Changing a minibinder against a Saccharomycetaceae FHA domain protein

The surface covered by the binder was mostly a stretch of beta strands, where greasy side chains lay among charged and polar ones, bordered by loops and a little helix. It belonged to an FHA domain-containing protein from Saccharomycetaceae. All structures and binding effects here were computational estimates, and none was checked by experiment.

The target sequence: MQARRKRTFGTYDGGYKKAKQPLPRVILPIFEPSGLLELGSHNKEGILLKHVEPSDARSPEQFWDKYNVPLNQRNLFQAVVYKRGVKTPLKEYDLGSRSSYILGRELGRSLNEQEKEVVVADIGIPEETCSKQHCAIQFREIGGKLLVYVIDLESSNGTSLNGLKLPSARYVQLRSGDLITLSEEDESNYEIMFMSV

The starting binder, 86 residues long: MNIRERIEEEFQKYKGTATLEQYLEIARILKENNPDLFQKLMERLNGEPGVDYSKLSDEELLERIKSMSMAQRDKLYLVYLVSRLQ

Predicted complex (target, then binder):
């Protein structure tokens, strides 16, 4: 007696169709060039952006407008910065309005003097060992879905996701609760949590 | 222990055991300490455009919380823990 195999969708999401449910983690092949425009070969005004967004870049607000997403199906996207050992966040960022956010150094020193360090980052981290343009959170529309990625911008000390070093200049998908640190190890004094609620 | 692990530990202590009054207290704290975040969160949980959640009475807020699913109440609690309002 041969058993016949039946094809169903029951193995991963068969009968469930919530539009706002986070997609299963998908490791897509990265066929695109890195998001880096220039790898430090020019010293212009110190404002050269390292991150060039991919062609499928889309902010959450643009995505919701495009697909007429009902309010109660719109995720709240946040980046939350914590100092290690401190229970309250240093700063909370709503990620709804832009398609990408550069994380990088912002020391917050006294403003009583000549030249403040120019802050390029959208999300500032007050750690001296953090690069000015360290990594980016990138929203992308792929196959009619809004997906979220992190990409290390060839930072000096590397970027880690949940304690694992990221490859340089490659997109890695983010999921809610993921913890970004701006080092190869647990030596950074700050942690950035990505939330999709 | 990293912040995610700390938040998860706290979340598991009280997930599914909080009373409506405890959810109301969480909502009050969020409203008082981070009104912009509270507004955005409540809009998404309830789906009511045009409501200024910062101006709801406790009674009106409780009614919205009562209408939430347990999953939605869990989201309210999680956002509270992430914000670590003191």
């Amino acid at each position: 007696m041969q058993a016949r195999r039946k094809r169903t969708f029951g193995t991963y999401d068969g009968g469930y169709k919530k539009a706002k449910q986070p997609l299963p983690r998908v490791i897509l092949p990265i066929f695109e060039p890195s998001g880096l425009l220039e790898l430090g070969s020019h010293n212009k005004e110190g404002i050269l952006l390292k991150h060039v967004e991919p062609s499928d870049a889309r902010s959450p607000e643009q995505f919701w407008d495009k697909y007429n997403v009902p309010l109660n199906q719109r995720n709240l996207f946040q980046a939350v910065v914590y100092k290690r050992g401190v229970k309250t966040p240093l700063k909370e960022y709503d990620l709804g309005s832009r398609s990408s956010y550069i994380l990088g150094r912002e020391l917050g020193r006294s403003l009583n003097e000549q030249e403040k360090e120019v802050v390029v980052a959208d999300i500032g981290i007050p750690e001296e060992t953090c690069s000015k343009q360290h990594c980016a959170i990138q929203f992308r529309e792929i196959g009619g879905k809004l997906l979220v990625y992190v990409i290390d911008l060839e930072s000096s000390n590397g970027t880690s996701l949940n304690g694992l070093k990221l490859p340089s200049a490659r997109y890695v998908q983010l999921r809610s609760g993921d913890l970004i640190t701006l080092s190869e190890e647990d030596e950074s004094n700050y942690e950035i949590m990505f939330m999709s609620v | 222990m990293n912040i995610r692990e700390r938040i998860e530990e706290e979340f598991q202590k009280y997930k599914g055991t909080a009373t409506l009054e405890q959810y109301l207290e969480i909502a009050r704290i969020l409203k008082e300490n981070n009104p912009d975040l509270f507004q955005k969160l409540m809009e998404r949980l309830n789906g009511e455009p045009g409501v200024d959640y910062s101006k709801l009475s406790d009674e009106e807020l409780l009614e919205r919380i009562k209408s939430m699913s347990m999953a939605q109440r869990d989201k309210l609690y999680l956002v509270y823990l992430v914000s670590r309002l003191q």

The binder's first helix lay by target L179 and M193, its third by target L76 and D94, and its fifth across target V80, M195 and V197. Each mutant was built on the current lead, initially this starting design, and compared with it. Every change named is in the binder.

1. R4F with L37R was expected to come out far behind the current lead. Binder R4 had hydrogen-bonded to target N162 and rested against M193, whereas phenylalanine lost both and lay against target F9, G177 and L179. The new R37 formed a salt bridge with target E92, but binder S83 lost its hydrogen bond to that glutamate. Either change could have been responsible.

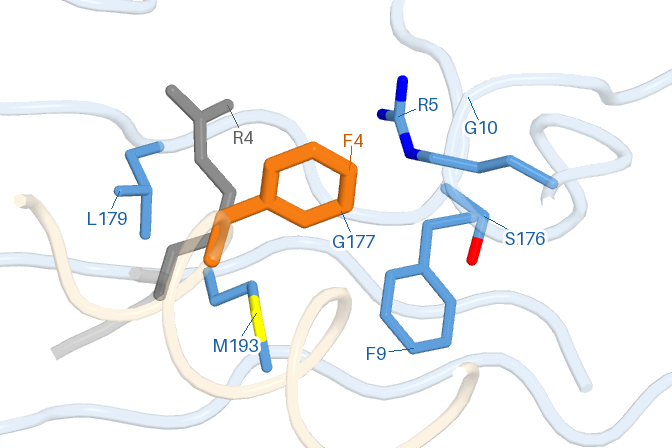
R4F near target F9, G177 and L179, with the old side chain gray, the new one orange and target residues blue. The close-ups each come from a single predicted structure, whose polar contacts are dashed; the text follows the consensus of the predictions, so the two can differ.

2. R4K with I7V likely made the binder neither tighter nor looser. Lysine gave up the hydrogen bond to target N162 but made one to the G177 backbone, so another long, basic side chain seemed to serve. The shorter valine only grazed target M193, which isoleucine had leaned on, at no evident cost.

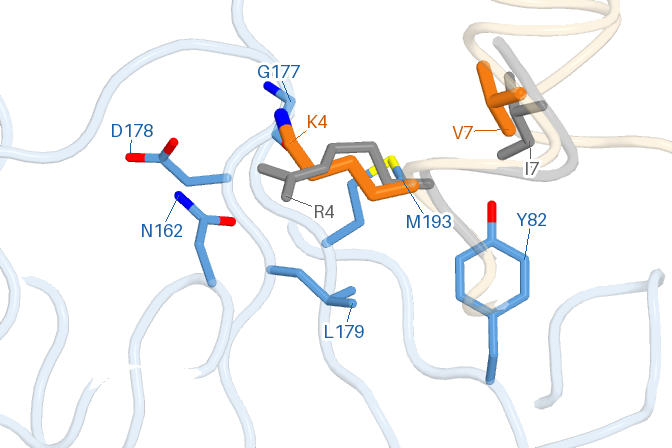
R4K and I7V beside target N162, G177, L179 and M193.

3. I3V with E48Q was predicted to be affinity-neutral. Valine kept the isoleucine's contacts with target Y82, L179 and E191, despite being a carbon smaller. Binder position 48 hardly reached target L71, with or without its charge.

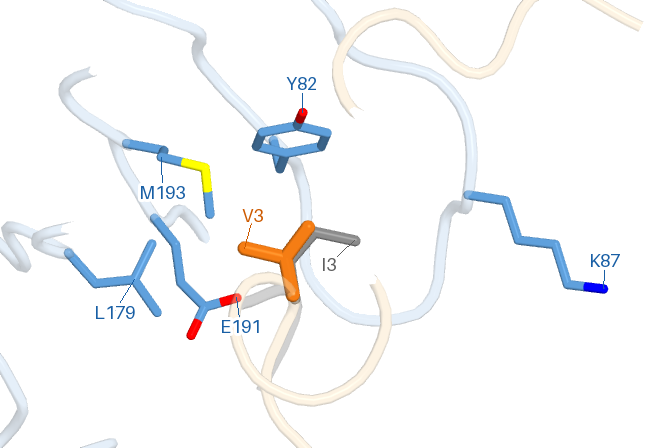
I3V among target Y82, L179 and E191.

4. K75V with V82K should, by prediction, have fallen well behind the current lead. Binder K75 had lain against target V197, and binder V82 against target V80 and M195, with a backbone hydrogen bond to target Y82. The mutant could not be placed reliably, so its contacts were unknown. Forcing a charge into that greasy patch was a plausible cause, though K75V was never tried alone.

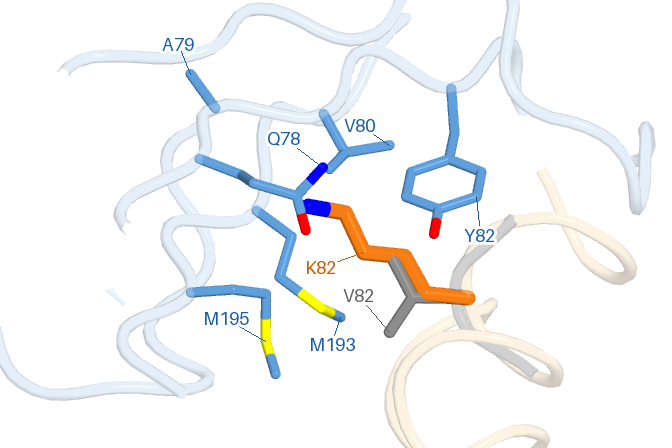
V82K near target V80, Y82 and M195, with the mutant laid onto the earlier design's pose.

5. R4E with S83F likely made the binder much looser. Glutamate reversed the charge beside target N162 and G177, and phenylalanine removed the hydroxyl that had bonded to target E92. Again no trustworthy arrangement of the complex emerged, so contacts could not apportion the blame.

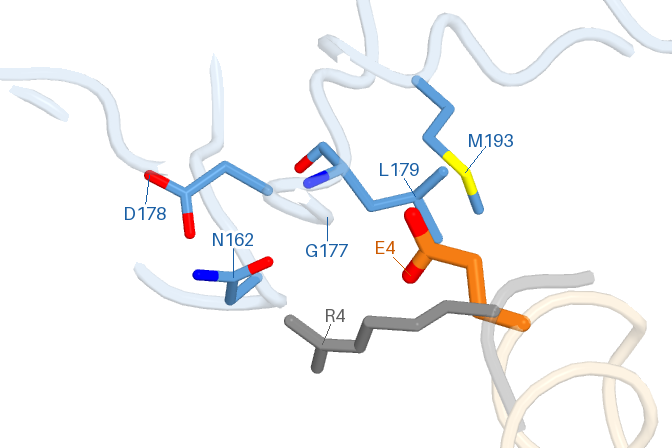
R4E near target N162, G177 and M193, with the mutant laid onto the earlier design's pose.

6. L78I with Q86K was affinity-neutral in the modelled complex. Isoleucine left target M195, the leucine's partner, and touched target F9 instead. Binder position 86 stayed at the fringe, just brushing target T88.

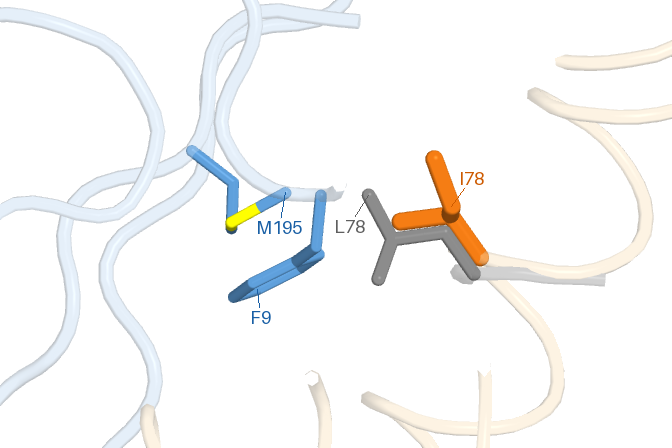
L78I with target F9 and M195.

7. R4T with V82F was expected to trail the current lead by a wide margin. Threonine bonded to the target's G177 backbone but lost N162 and M193. Phenylalanine kept the valine's contacts and added target M193 and V197, while binder R44 slipped off target R74. The ring may have been too bulky for a close fit, but the contacts did not settle which change hurt.

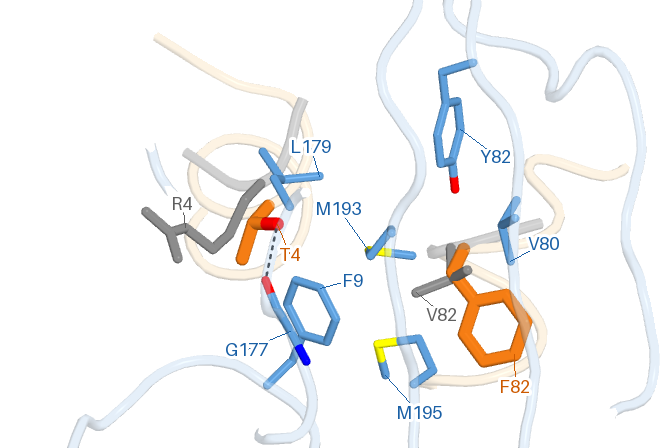
V82F and R4T near target V80, G177, L179, M193 and M195.

8. L78Y with S83N likely made the binder tighter, and this mutant became the current lead. Leucine had reached only target M195, while tyrosine extended to V197 as well. Asparagine traded the serine's hydrogen bond with target E92 for one with target Q78. Binder V79 also gained target M195, and binder V82 gained M193, suggesting that the fifth helix sat more snugly on the hydrophobic strand.

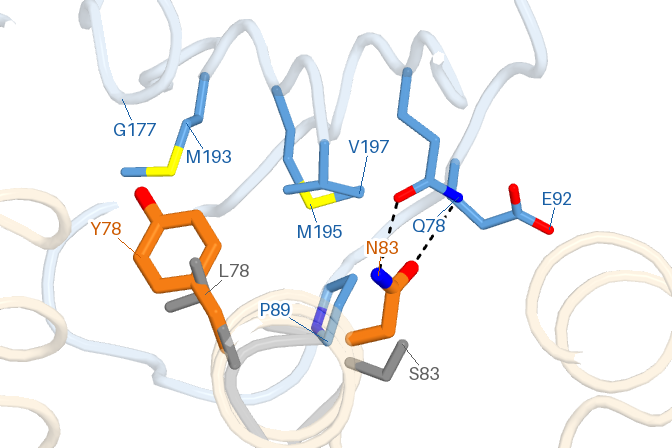
L78Y and S83N with target Q78, E92, M195 and V197.

9. R6Y with L85P was predicted to enhance affinity, and both changes joined the current lead. Arginine had merely skimmed target G85, whereas tyrosine lay against target K87. An aromatic ring can cover a lysine's hydrocarbon stem, and this one also replaced a like charge. Proline, like the leucine before it, scarcely met target T88. The contacts pointed to R6Y, although proline could have helped by stiffening the binder's tail.

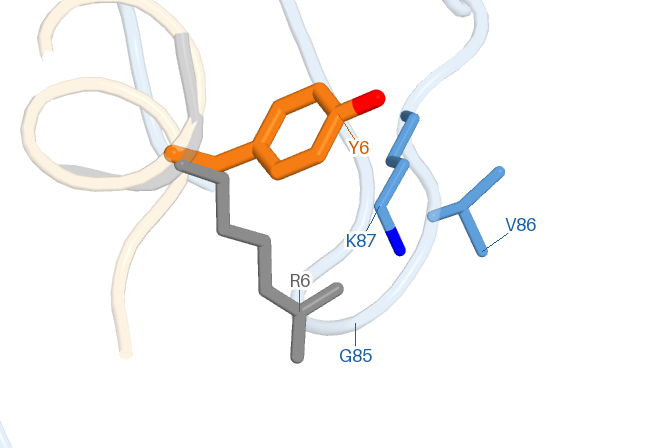
R6Y beside target G85, V86 and K87.

10. K40E with R44E was expected to land far behind the current lead. Binder K40 had formed a salt bridge with target D94, R44 had hydrogen-bonded to the target's R74 backbone, and both had lain against target L76. The mutant adopted a different pose, with E40 lacking a lasting partner and E44 by target N162. Repulsion from target D94 may have helped dislodge the helix.

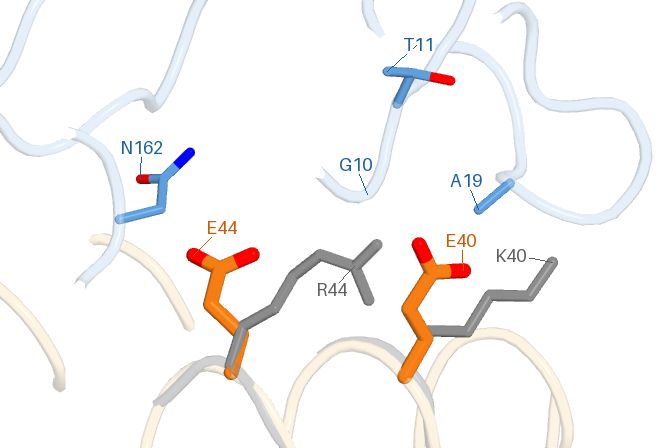
R44E and K40E with target G10, T11 and N162, the old binder laid onto the new pose.

11. R4K with N83S likely left binding neither tighter nor looser. Lysine kept most of the arginine's contacts, including the bond to the target's G177 backbone. Serine switched back from target Q78 to E92. Since undoing S83N cost nothing apparent here, L78Y was probably the main source of the gain in mutant 8.

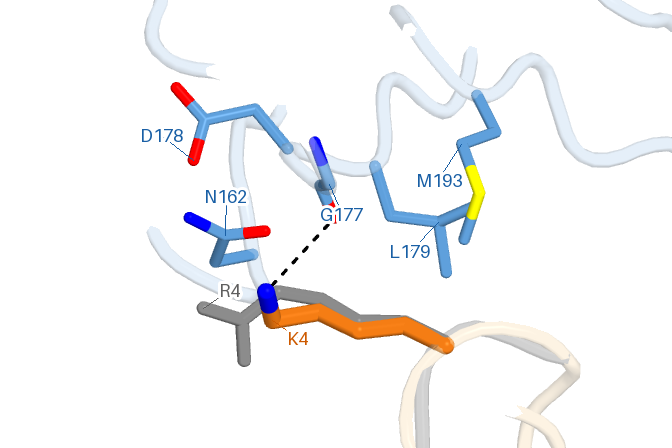
R4K beside target N162, G177, L179 and M193.

12. R44Y with E48A was computed to be affinity-neutral. Tyrosine lost the arginine's bond to the target's R74 backbone but spread across target W64, L71, R74, N75 and L76. That broader contact may have compensated, suggesting that position 44 did not need a positive charge. Alanine 48, like the glutamate, was only marginally near target L71.

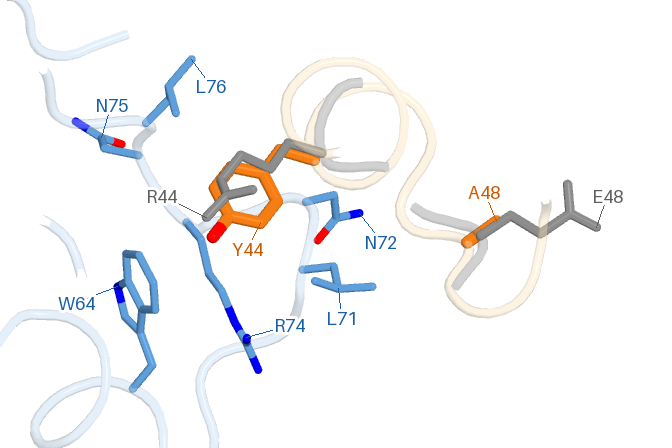
R44Y and E48A near target W64, L71, R74 and L76.

13. R4E with V79A was expected to finish level with the current lead. Glutamate lost the arginine's hydrogen bonds to target N162 and G177 but still touched L179 and M193. Alanine kept target M195 and let go of V197. This cast suspicion on S83F in mutant 5, although the improved lead might simply have tolerated R4E better.

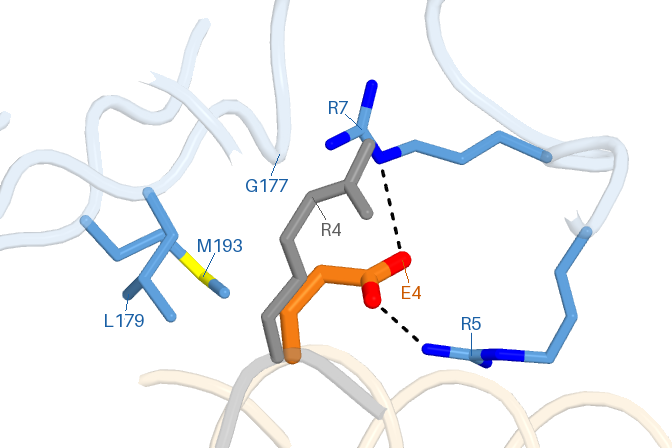
R4E near target R5, R7, L179 and M193, the old binder laid onto the new pose.

14. N34D with R44S likely made the binder far looser. Binder N34 had hydrogen-bonded to target E92, but aspartate, which would repel that acid, held no stable contact. Serine left target R74 and L76 and ended up by N162 as the binder shifted to another pose. Both like-charge repulsion and lost bulk were plausible causes.

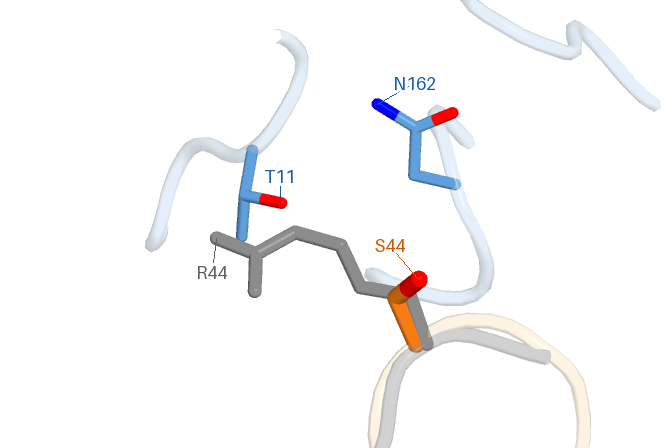
R44S with target T11 and N162, the old binder laid onto the new pose.

15. L41V with R44E was predicted to reduce affinity. Valine lost the leucine's faint contact with target L76. Glutamate stayed by target R74 and bonded to the L76 backbone, but no longer lay against L76 as arginine had. Thinner cover of that leucine could explain the drop. The loss was milder than in mutant 10, implicating K40E there.

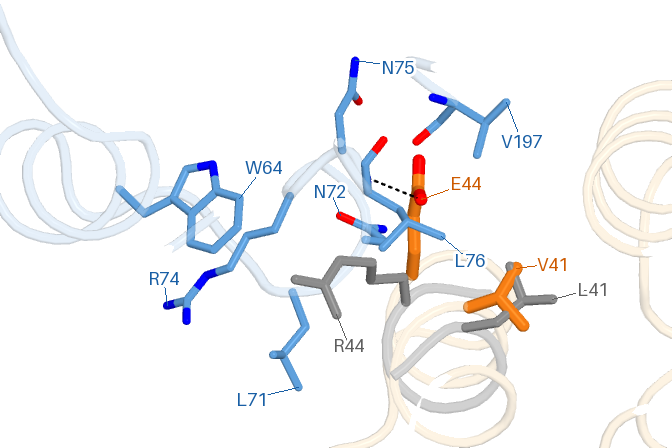
R44E and L41V near target R74, N75 and L76.

The best design overall was mutant 9, carrying R6Y, L78Y, S83N and L85P. It was predicted to bind better than the start, with a confidently modelled interface.

Its sequence: MNIREYIEEEFQKYKGTATLEQYLEIARILKENNPDLFQKLMERLNGEPGVDYSKLSDEELLERIKSMSMAQRDKLYYVYLVNRPQ

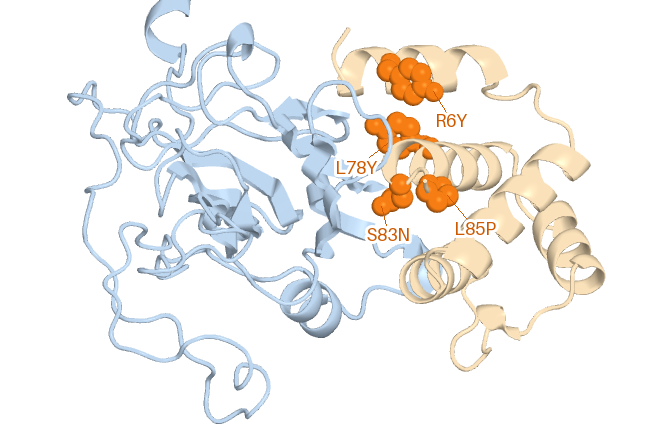
The whole final complex, with the target pale blue, the binder pale orange and side chains that differ from the start as orange spheres.

The predictions favored a binder that covered the target's hydrophobic strands with a compact valine at position 82 and a tyrosine at 78, reaching target M195 and V197. At the other end, they favored isoleucine or valine at binder position 3 against target Y82 and L179, and probably tyrosine at 6 against target K87. Binder position 4 accepted arginine, lysine and, in the later lead, glutamate.

Along the acidic edge, the predictions favored binder K40 facing target D94, N34 facing target E92, and a small polar residue at 83. Binder position 44 did best with a large side chain, arginine or tyrosine, over target L76. The things to avoid, each seen only alongside another change, were acids at binder positions 34, 40 and 44, serine at 44, lysine at 82, phenylalanine at 82 or 83, phenylalanine or threonine at 4, and arginine at 37.